The target is inorganic pyrophosphatase from Actinomycetes.

Target sequence: MTGTSDRYFAALDELVGTSRVVIDRPAGTAHPRVPQAIYPLDYGYLDGTTGGDGDGIDVFVGVEEGLGVVGVLLTADVAKRDVEVKVLLDCSALEIVAARAFVSEVLEIGGVLVRRSPEREQAG

Starting minibinder sequence: SIIYYILIEEFGLSKEQAEEFADEVVHVLQKRAKKKSGIDMTPEEARKYLDQPEQLELMKKFIEANQ

Predicted complex (target, then binder):
């Protein structure tokens, strides 16, 4: 039996698998409006999906190819008057922490990390 | 190795915690280089990159933000 969070993340898996992942802020590059804010991992969007102002859903992409969606950051930006979901794709534990810290401490945006449940024991 | 000293002396990590953290960062750097450029970065190359003053400063801020 699948739980509610399992269906949510399974749906995100489907969106990722059927969309083009576009990286437009590579790791090491500066935020366009906050030049001191350096992206700690690749950031971009899912082309073909609808997120904020009609642009694709935002995504942080890590280095663990094939790991899949490991969580999301739920953001609330009072200055923009905006709430968003940022998908964490192929992120190691270190990269999840880095993405959360970037949003909350560097960009100073309210953010909540929701980790995907660990897959059940390796079935093989 | 400079990052080990900082992690232990300034941030109070155990030697084992500092080693694990540094190994995870090296792992990410190696995988990123391979993914983006096809380069097989050695652990030594990754550690030299990590010992640069700019990288040490970013790491300090990262750790402070997550305490």
């Amino acid at each position: 039996m699948t739980g509610t969070s399992d269906r949510y993340f399974a749906a995100l898996d489907e969106l990722v698998g059927t969309s083009r992942v576009v990286i437009d802020r590579p790791a090491g590059t500066a935020h366009p409006r906050v030049p001191q804010a350096i992206y700690p991992l690749d950031y971009g969007y899912l082309d073909g999906t609808t997120g904020g102002d009609g642009d694709g859903i935002d995504v942080f992409v890590g280095v663990e190819e094939g790991l899949g969606v490991v969580g999301v950051l739920l953001t609330a930006d009072v200055a923009k008057r905006d709430v968003e979901v940022k998908v964490l794709l192929d992120c190691s534990a270190l990269e999840i922490v880095a993405a959360r810290a970037f949003v909350s401490e560097v960009l100073e945006i309210g953010g909540v990390l929701v980790r995907r449940s660990p897959e059940r024991e390796q079935a093989g | 190795s400079i990052i080990y000293y900082i992690l232990i002396e300034e941030f109070g990590l155990s030697k084992e915690q500092a080693e694990e953290f540094a190994d995870e960062v090296v792992h990410v750097l190696q995988k990123r280089a391979k993914k983006k450029s096809g380069i097989d970065m050695t652990p030594e190359e990754a550690r030299k990159y990590l010992d640069q003053p700019e990288q040490l400063e970013l790491m300090k801020k990262f750790i402070e933000a997550n305490q």

None of these binders has been made or tested, so every structure and binding effect described here is a computed prediction.

## Variant 1: F62→T

The first swap is F62→T in the binder's fourth helix, where the phenylalanine rests against the target's L94, V97 and A98. The result is predicted to be on par with the starting design, which stays in place.

Threonine keeps V97 and A98 but loses L94, while binder L58 picks up target P40 and binder A65 picks up target A101. These gains may offset the loss of the ring.

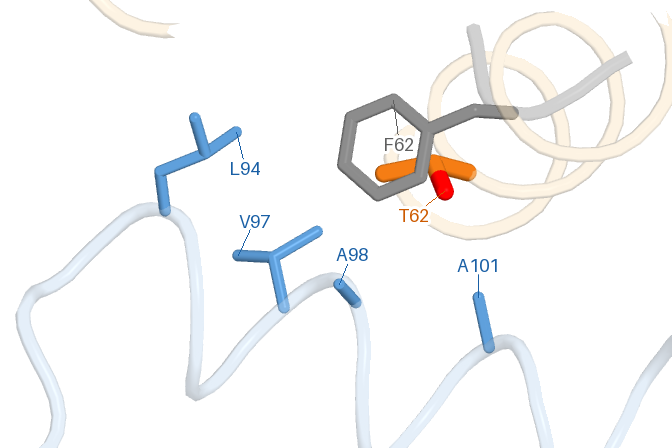
F62→T beside target L94, V97, A98 and A101, with the old side chain in gray, the new one in orange and target residues in blue. Dashes in these pictures mark polar contacts in a single prediction; the text goes by what most predictions agree on, which may be fewer bonds.

## Variant 2: V28→I, K36→N, F62→T

Here F62→T joins V28→I and K36→N in the binder's second helix. V28 lies against target V63 and E95, and K36 forms a salt bridge with target D42. With these swaps, the binder is predicted to hold the target more tightly, and it becomes the best design so far.

I28 reaches target L94 as well, N36 hydrogen-bonds to D42, and binder K35 trades its bond to the target's G62 backbone for a salt bridge with D42. Since F62→T alone is neutral, the gain probably involves one or both of the other swaps.

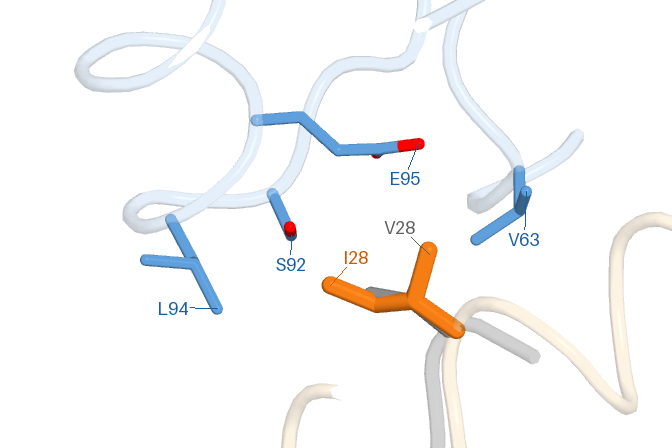
V28→I beside target V63, S92, L94 and E95.

## Variant 3: I28→R, K31→V, R32→M, L58→I

This variant combines I28→R, K31→V, R32→M and L58→I. Binder I28 touches target V63, L94 and E95, K31 and R32 form salt bridges with target E64 and E95 respectively, and L58 meets target P40. The swaps severely compromise predicted affinity and are dropped.

No reliable bound arrangement emerges. Removing salt bridges while pushing a charge into a partly nonpolar patch is a plausible cause.

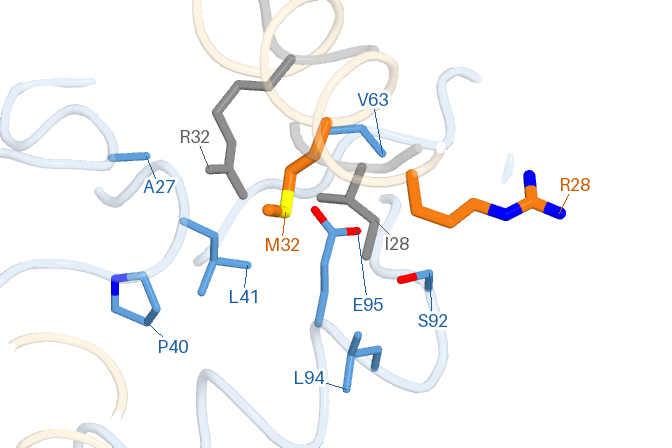
R32→M and I28→R, overlaid on the earlier pose, near target A27, P40, V63, L94 and E95.

## Variant 4: R32→Q, K35→R

Next come R32→Q and K35→R. Besides pairing with E95, binder R32 touches target A27 and V63 and bonds to the P40 backbone, while K35 pairs with target D42 and touches E65. The variant is predicted to bind more avidly than the best design so far, and both swaps are kept.

Q32 retains A27 and the P40 bond. R35 retains D42 and adds hydrogen bonds to the backbone of target V61 and G62. Arginine's branched tip can serve several acceptors at once, which may outweigh the salt bridges lost from binder positions 31 and 32.

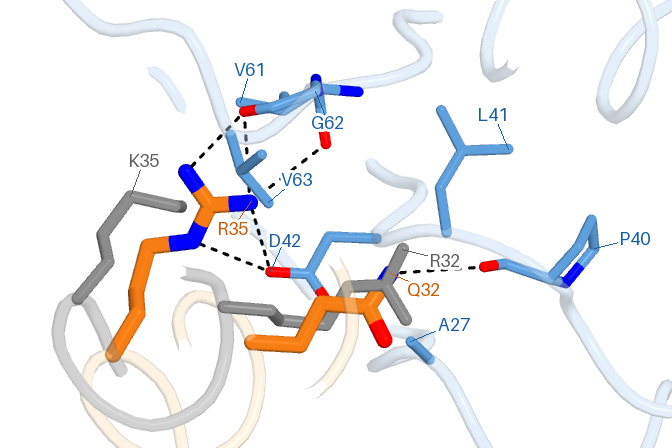
R32→Q and K35→R among target A27, P40, D42, V61 and G62.

## Variant 5: N66→A

The swap modeled here is N66→A, near the binder's C-terminus, where asparagine leans on target V97. It is predicted to enhance binding and is carried forward.

Alanine only grazes target V97 and R100, so the contacts do not explain the gain. A small, helix-favoring residue may simply fit more easily.

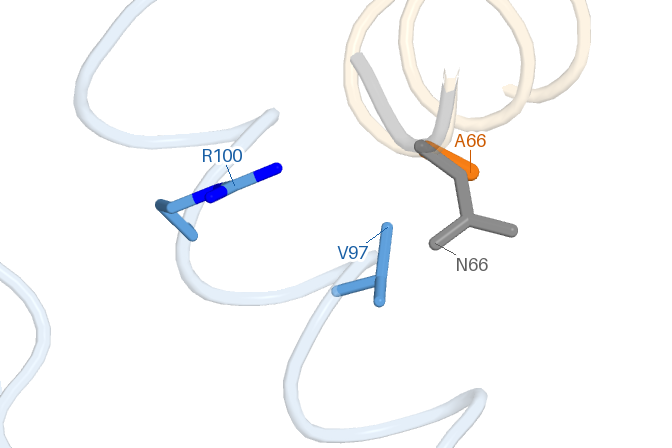
N66→A beside target V97 and R100.

## Variant 6: F21→W, R35→P, K61→M

F21→W, R35→P and K61→M replace binder residues in contact with target L94, the D42/V61/G62 cluster and E105, respectively. Together they are expected to make a far poorer binder than the best design so far, and are discarded.

The binder cannot be placed with confidence. Proline is the main suspect, since it disrupts helices and cannot supply arginine's hydrogen bonds.

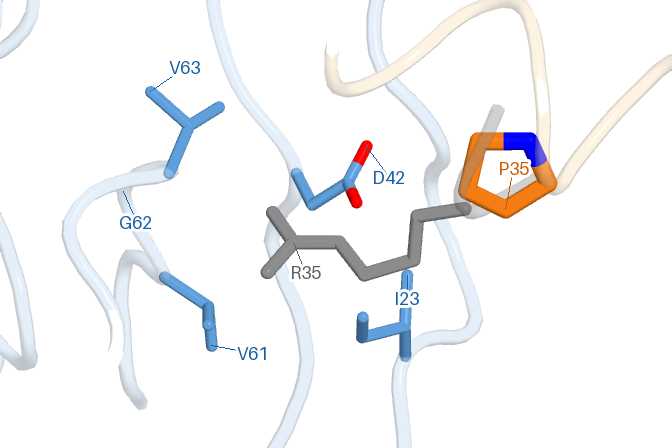
R35→P, overlaid on the earlier pose, near target D42, V61 and G62.

## Variant 7: K31→R, R35→H

K31→R changes a binder residue resting on target V63, and R35→H replaces the partner of target D42, V61 and G62. With this pair, the binder is expected to bind much more loosely, so neither swap is kept.

The bound position is again uncertain. K31→R preserves charge, whereas histidine is shorter than arginine and mostly neutral, so position 35 is the likelier cause.

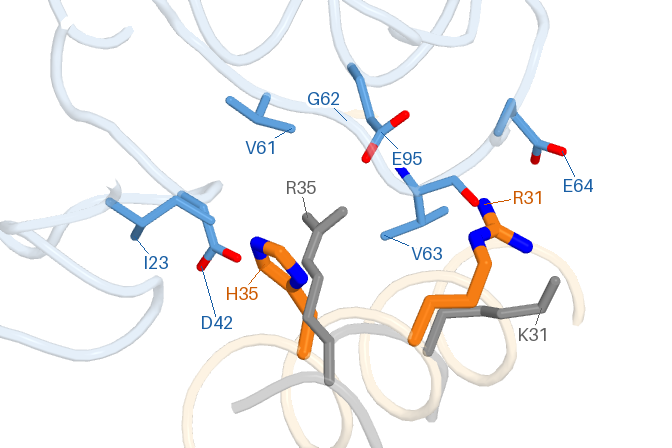
R35→H and K31→R, overlaid on the earlier pose, near target D42, V61, G62, V63 and E64.

## Variant 8: R35→E, N36→H, A66→I

R35→E and N36→H replace the binder's partners for target D42, while A66→I enlarges a residue that skims target V97 and R100. The combination sharply reduces predicted affinity and is set aside.

There is no dependable complex to inspect. Glutamate would face the like-charged D42, so repulsion probably contributes, though the other swaps may also hurt.

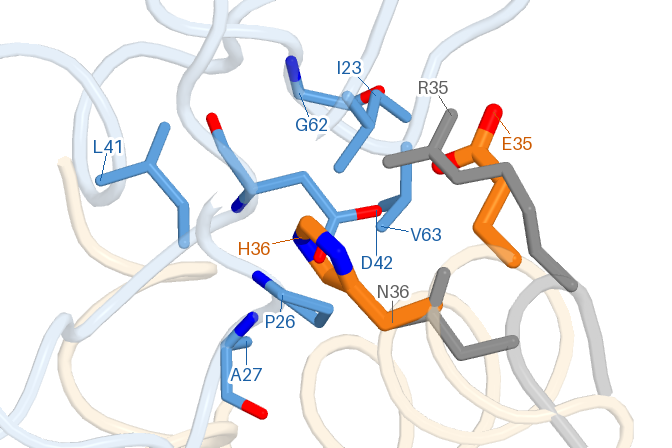
R35→E and N36→H, overlaid on the earlier pose, near target I23, P26, D42 and G62.

## Variant 9: E16→K, F21→L, V25→A, L58→R

The swaps are E16→K, F21→L, V25→A and L58→R. Binder E16 has no lasting target contact, F21 presses on target L94, V25 brushes it, and L58 sits on target P40. This variant is expected to bind more avidly than the best design so far, and takes its place.

R58 now lies against target I38, while K16, L21 and A25 behave much like their predecessors. Binder E24 gains a hydrogen bond to target S92, and binder E54 and K61 release target I38 and E105. Arginine's reach toward the target loop may help, but no swap is isolated.

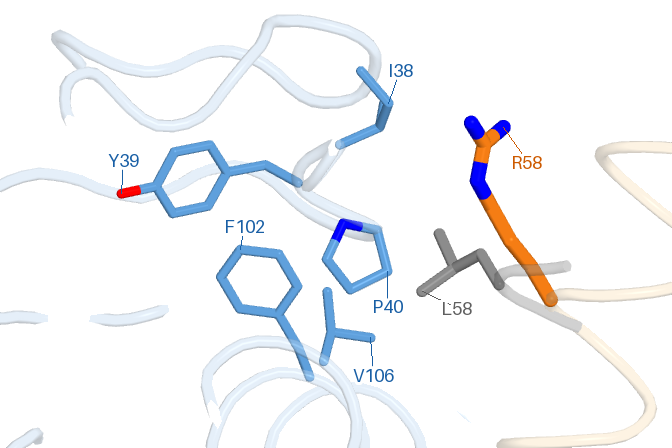
L58→R beside target I38, Y39 and P40.

## Variant 10: Q32→Y, N36→K, R58→L, I63→V

This model carries Q32→Y, N36→K, R58→L and I63→V. Binder Q32 engages target A27 and the P40 backbone, N36 bonds to target D42, R58 touches target I38, and I63 just reaches target L94. The set is predicted to impair binding greatly and is not retained.

Y32 and K36 both engage D42, and L58 returns to P40. However, the bonds to the target's P40 and V61 backbone and to S92 disappear. Crowding around D42 may disturb a more useful hydrogen-bond network.

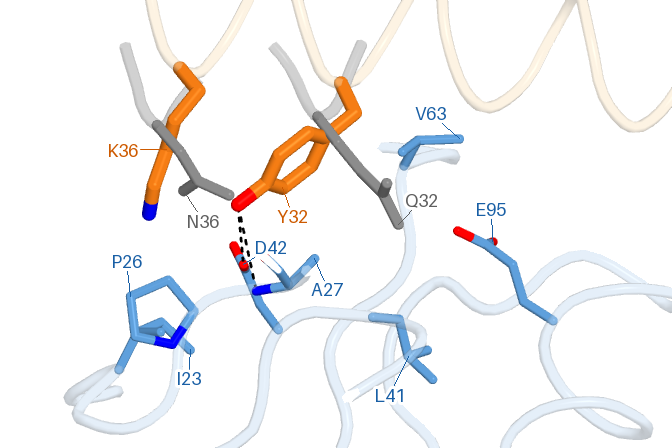
Q32→Y and N36→K among target P26, A27, D42 and V63.

## Variant 11: A66→M

A66→M lengthens a binder side chain that now sits against target V97. It is expected to give a poorer binder than the best design so far, so alanine stays.

Methionine touches V97 and finds no new partner. Alanine has also outperformed asparagine here, which suggests that extra size costs more than it returns.

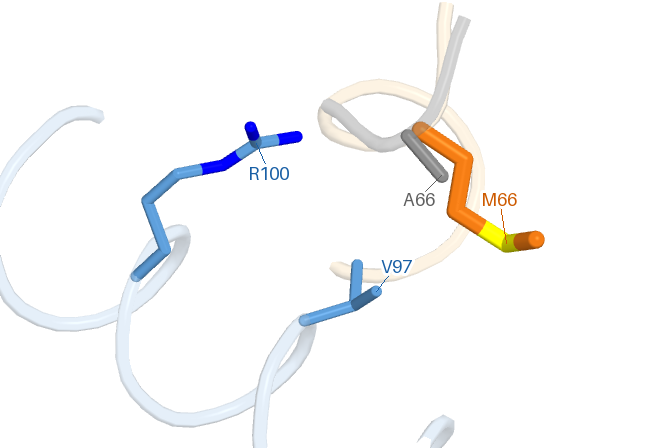
A66→M beside target V97 and R100.

## Variant 12: E24→L, A66→L

E24→L replaces a binder residue that bonds to target S92 and touches L94, and A66→L replaces the alanine against target V97. Once both are in place, the binder is predicted to bind far more loosely, and they are dropped.

The leucines keep the L94 and V97 contacts, but the S92 bond is gone. Bulk at 66 may again be costly, as may a nonpolar residue at 24, but their shares cannot be separated.

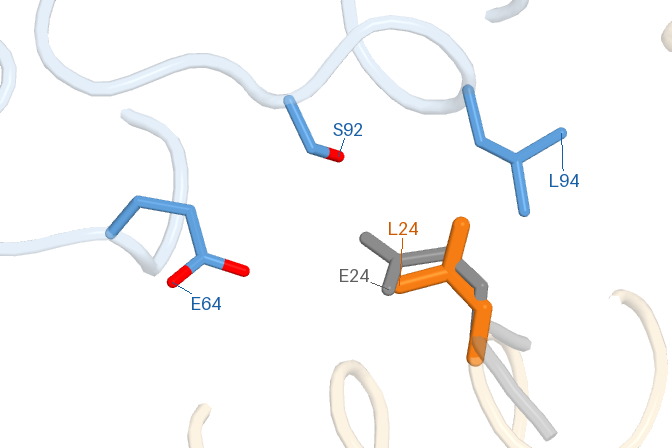
E24→L beside target E64, S92 and L94.

## Variant 13: A25→I, K61→R

A25→I and K61→R change binder residues in only glancing contact with target L94 and A101, respectively. The pair badly compromises computed affinity and is left behind.

No trustworthy pose results, and such light contacts explain little. Branched isoleucine might crowd the binder's own helices or their approach to L94.

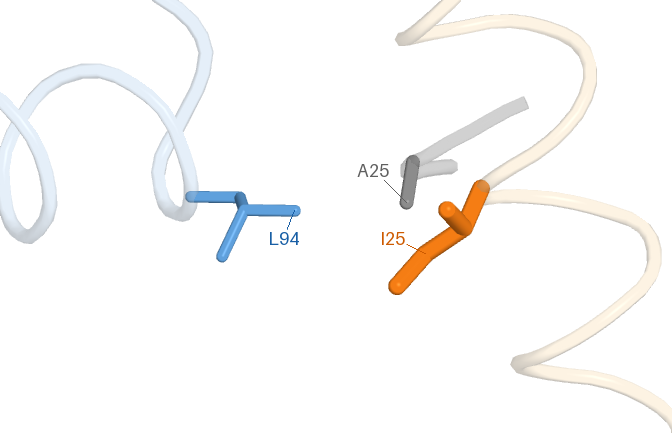
A25→I, overlaid on the earlier pose, near target L94.

## Variant 14: E24→Q, E57→A

E24→Q and E57→A each remove a negative charge from the binder. E24 engages target S92 and L94, while E57 has no persistent partner on the target. The variant is predicted to bind more avidly than the best design so far, and is adopted.

Q24 loses the S92 bond and only brushes L94, so that bond seems dispensable. Binder L21 and I28 also ease off L94, while R35 gains target I23 and R58 moves from target I38 to A27 and G28. This shift may help, as may weaker repulsion from an acidic target.

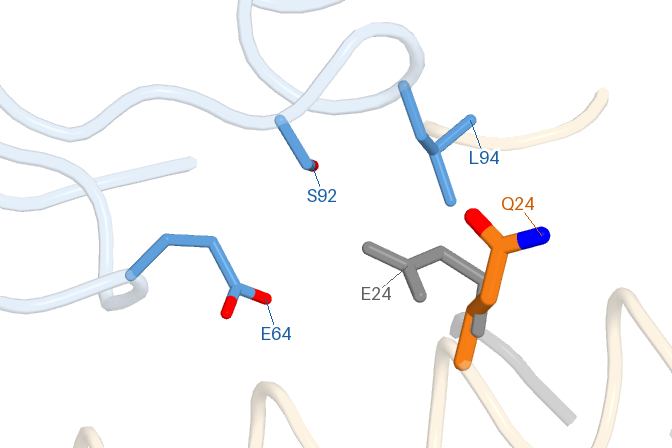
E24→Q beside target E64, S92 and L94.

## Variant 15: L21→Y, S37→K, I39→L

Modeled next are L21→Y, S37→K and I39→L. Binder L21 now hardly reaches target L94, and the other two make no consistent target contact. The swaps are expected to enhance binding, and all are carried forward.

Y21 settles against L94, while K37 and L39 stay out of steady contact. Binder Q24 gains L94 and N36 gains target P26, although I63 and A66 loosen from target L94 and V97. The ring's broader surface may help, as may the added positive charge.

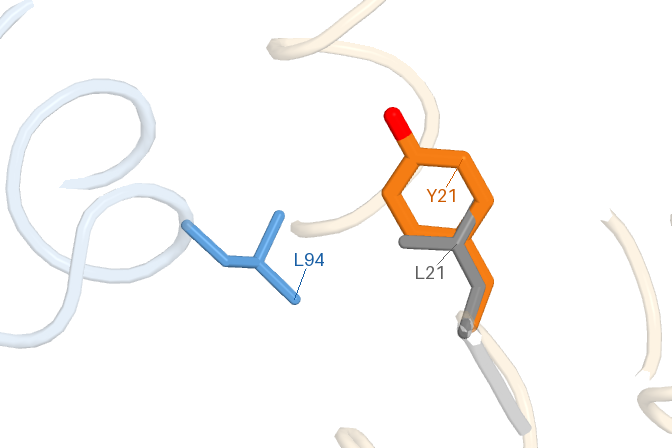
L21→Y beside target L94.

## Variant 16: I28→F

I28→F puts a ring where the binder's isoleucine rests on target E95. This is predicted to be a much poorer binder than the best design so far, so isoleucine remains.

This swap alone leaves the binder without a convincing pose. Valine and isoleucine are both accommodated, whereas the phenylalanine and arginine variants are not, which suggests a tight space.

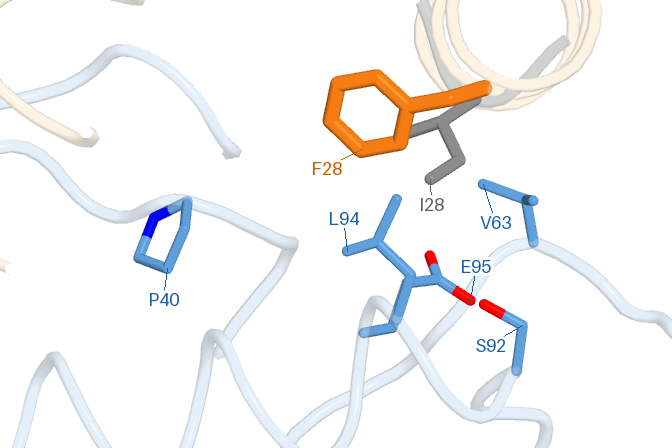
I28→F, overlaid on the earlier pose, near target P40, V63, L94 and E95.

## Variant 17: R58→Q, T62→I

This variant pairs R58→Q with T62→I. Binder R58 lies along target A27, G28 and P40 and bonds to the P40 backbone, while T62 touches target L94 and A98. With both swaps, the binder is expected to hold the target much more loosely, and neither is kept.

Q58 bonds to the target's I38 backbone instead, I62 touches target V97 and A98, and binder N36 loses target P26. Since position 62 has tolerated both phenylalanine and threonine, losing arginine's loop contacts is the likelier cause.

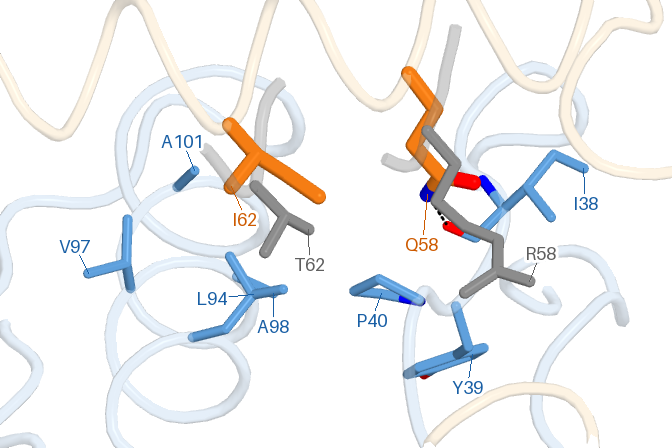
R58→Q and T62→I, with the old binder overlaid on the new pose, near target I38, P40, V97 and A98.

## Variant 18: R35→W, N36→Y, A66→Y

The swaps are R35→W, N36→Y and A66→Y. Binder R35 engages target I23, D42, V61 and G62, N36 meets target P26 and D42, and A66 skims target L94 and V97. The changes cut predicted affinity steeply and are discarded.

The binder adopts a different pose, with W35 on target P118, Y36 on target L67 and V70, and Y66 on target I38. Large rings probably cannot reproduce the polar network around D42 that helps position it.

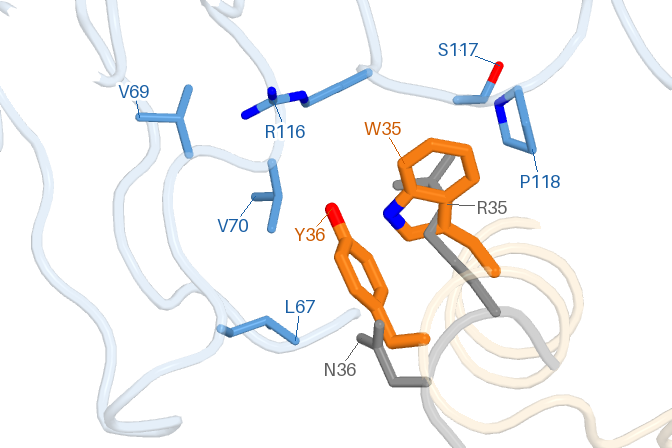
R35→W and N36→Y, with the old binder overlaid on the new pose, near target L67, V70 and P118.

## Variant 19: R58→V, T62→Y

R58→V replaces the binder's arginine along target A27, G28 and P40, and T62→Y replaces its threonine on target L94 and A98. The variant is expected to bind far less avidly than the best design so far, and is not adopted.

Y62 reaches target P40, A98 and A101, but V58 makes no sustained contact, and binder R35 and N36 lose target I23 and P26. The ring apparently cannot make up for the missing arginine, and may itself shift the binder.

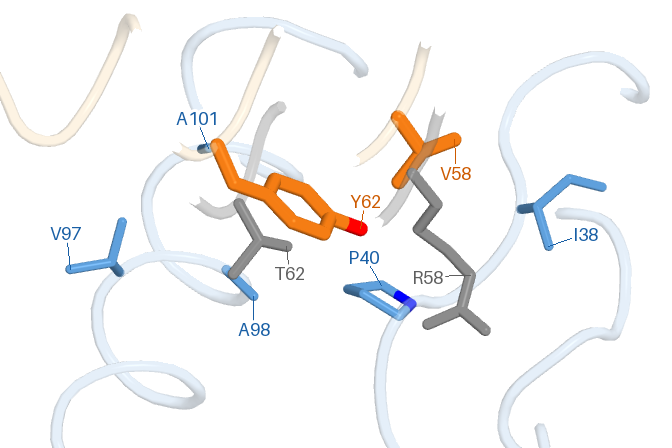
T62→Y and R58→V, with the old binder overlaid on the new pose, near target I38, P40, A98 and A101.

## What this target favors

The best design overall is variant 15, which is predicted to bind far better than the start. It carries E16→K, F21→Y, E24→Q, V25→A, V28→I, R32→Q, K35→R, K36→N, S37→K, I39→L, E57→A, L58→R, F62→T and N66→A.

Final sequence: SIIYYILIEEFGLSKKQAEEYADQAVHILQKQAKRNKGLDMTPEEARKYLDQPEQLARMKKTIEAAQ

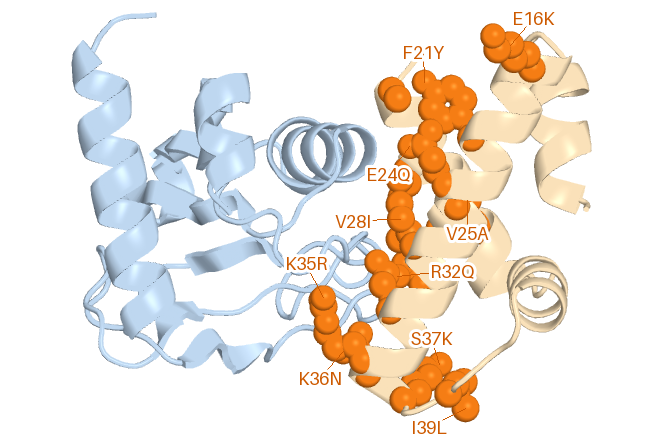
The whole final complex, with the target in pale blue, the binder in pale orange and side chains that differ from the start as orange spheres.

The predictions favor a binder that grips the target's loops with polar side chains. Arginine at 35 pairs with target D42 and bonds to the V61 and G62 backbone, and asparagine at 36 also engages D42. Glutamine at 32 and arginine at 58 both reach target A27 and the P40 backbone. Every variant that replaces either arginine fares much worse, though always alongside other swaps. Binder H27 and K31 persist from the start, against target E64 and V63.

Along the target helix from L94 to A98, the predictions favor a careful match of size. They support tyrosine at binder position 21, isoleucine at 28 and alanine at 66, probably with a small residue at 25, while threonine suffices at 62. Less negative charge, including glutamine at 24, also accompanies predicted gains.

The clearest things to avoid, each modeled alone, are phenylalanine at 28 and a longer side chain at 66. The combined swaps also argue against proline, acidic or aromatic residues at 35, shorter side chains at 58, and crowding the hydrogen bonds around the target's D42.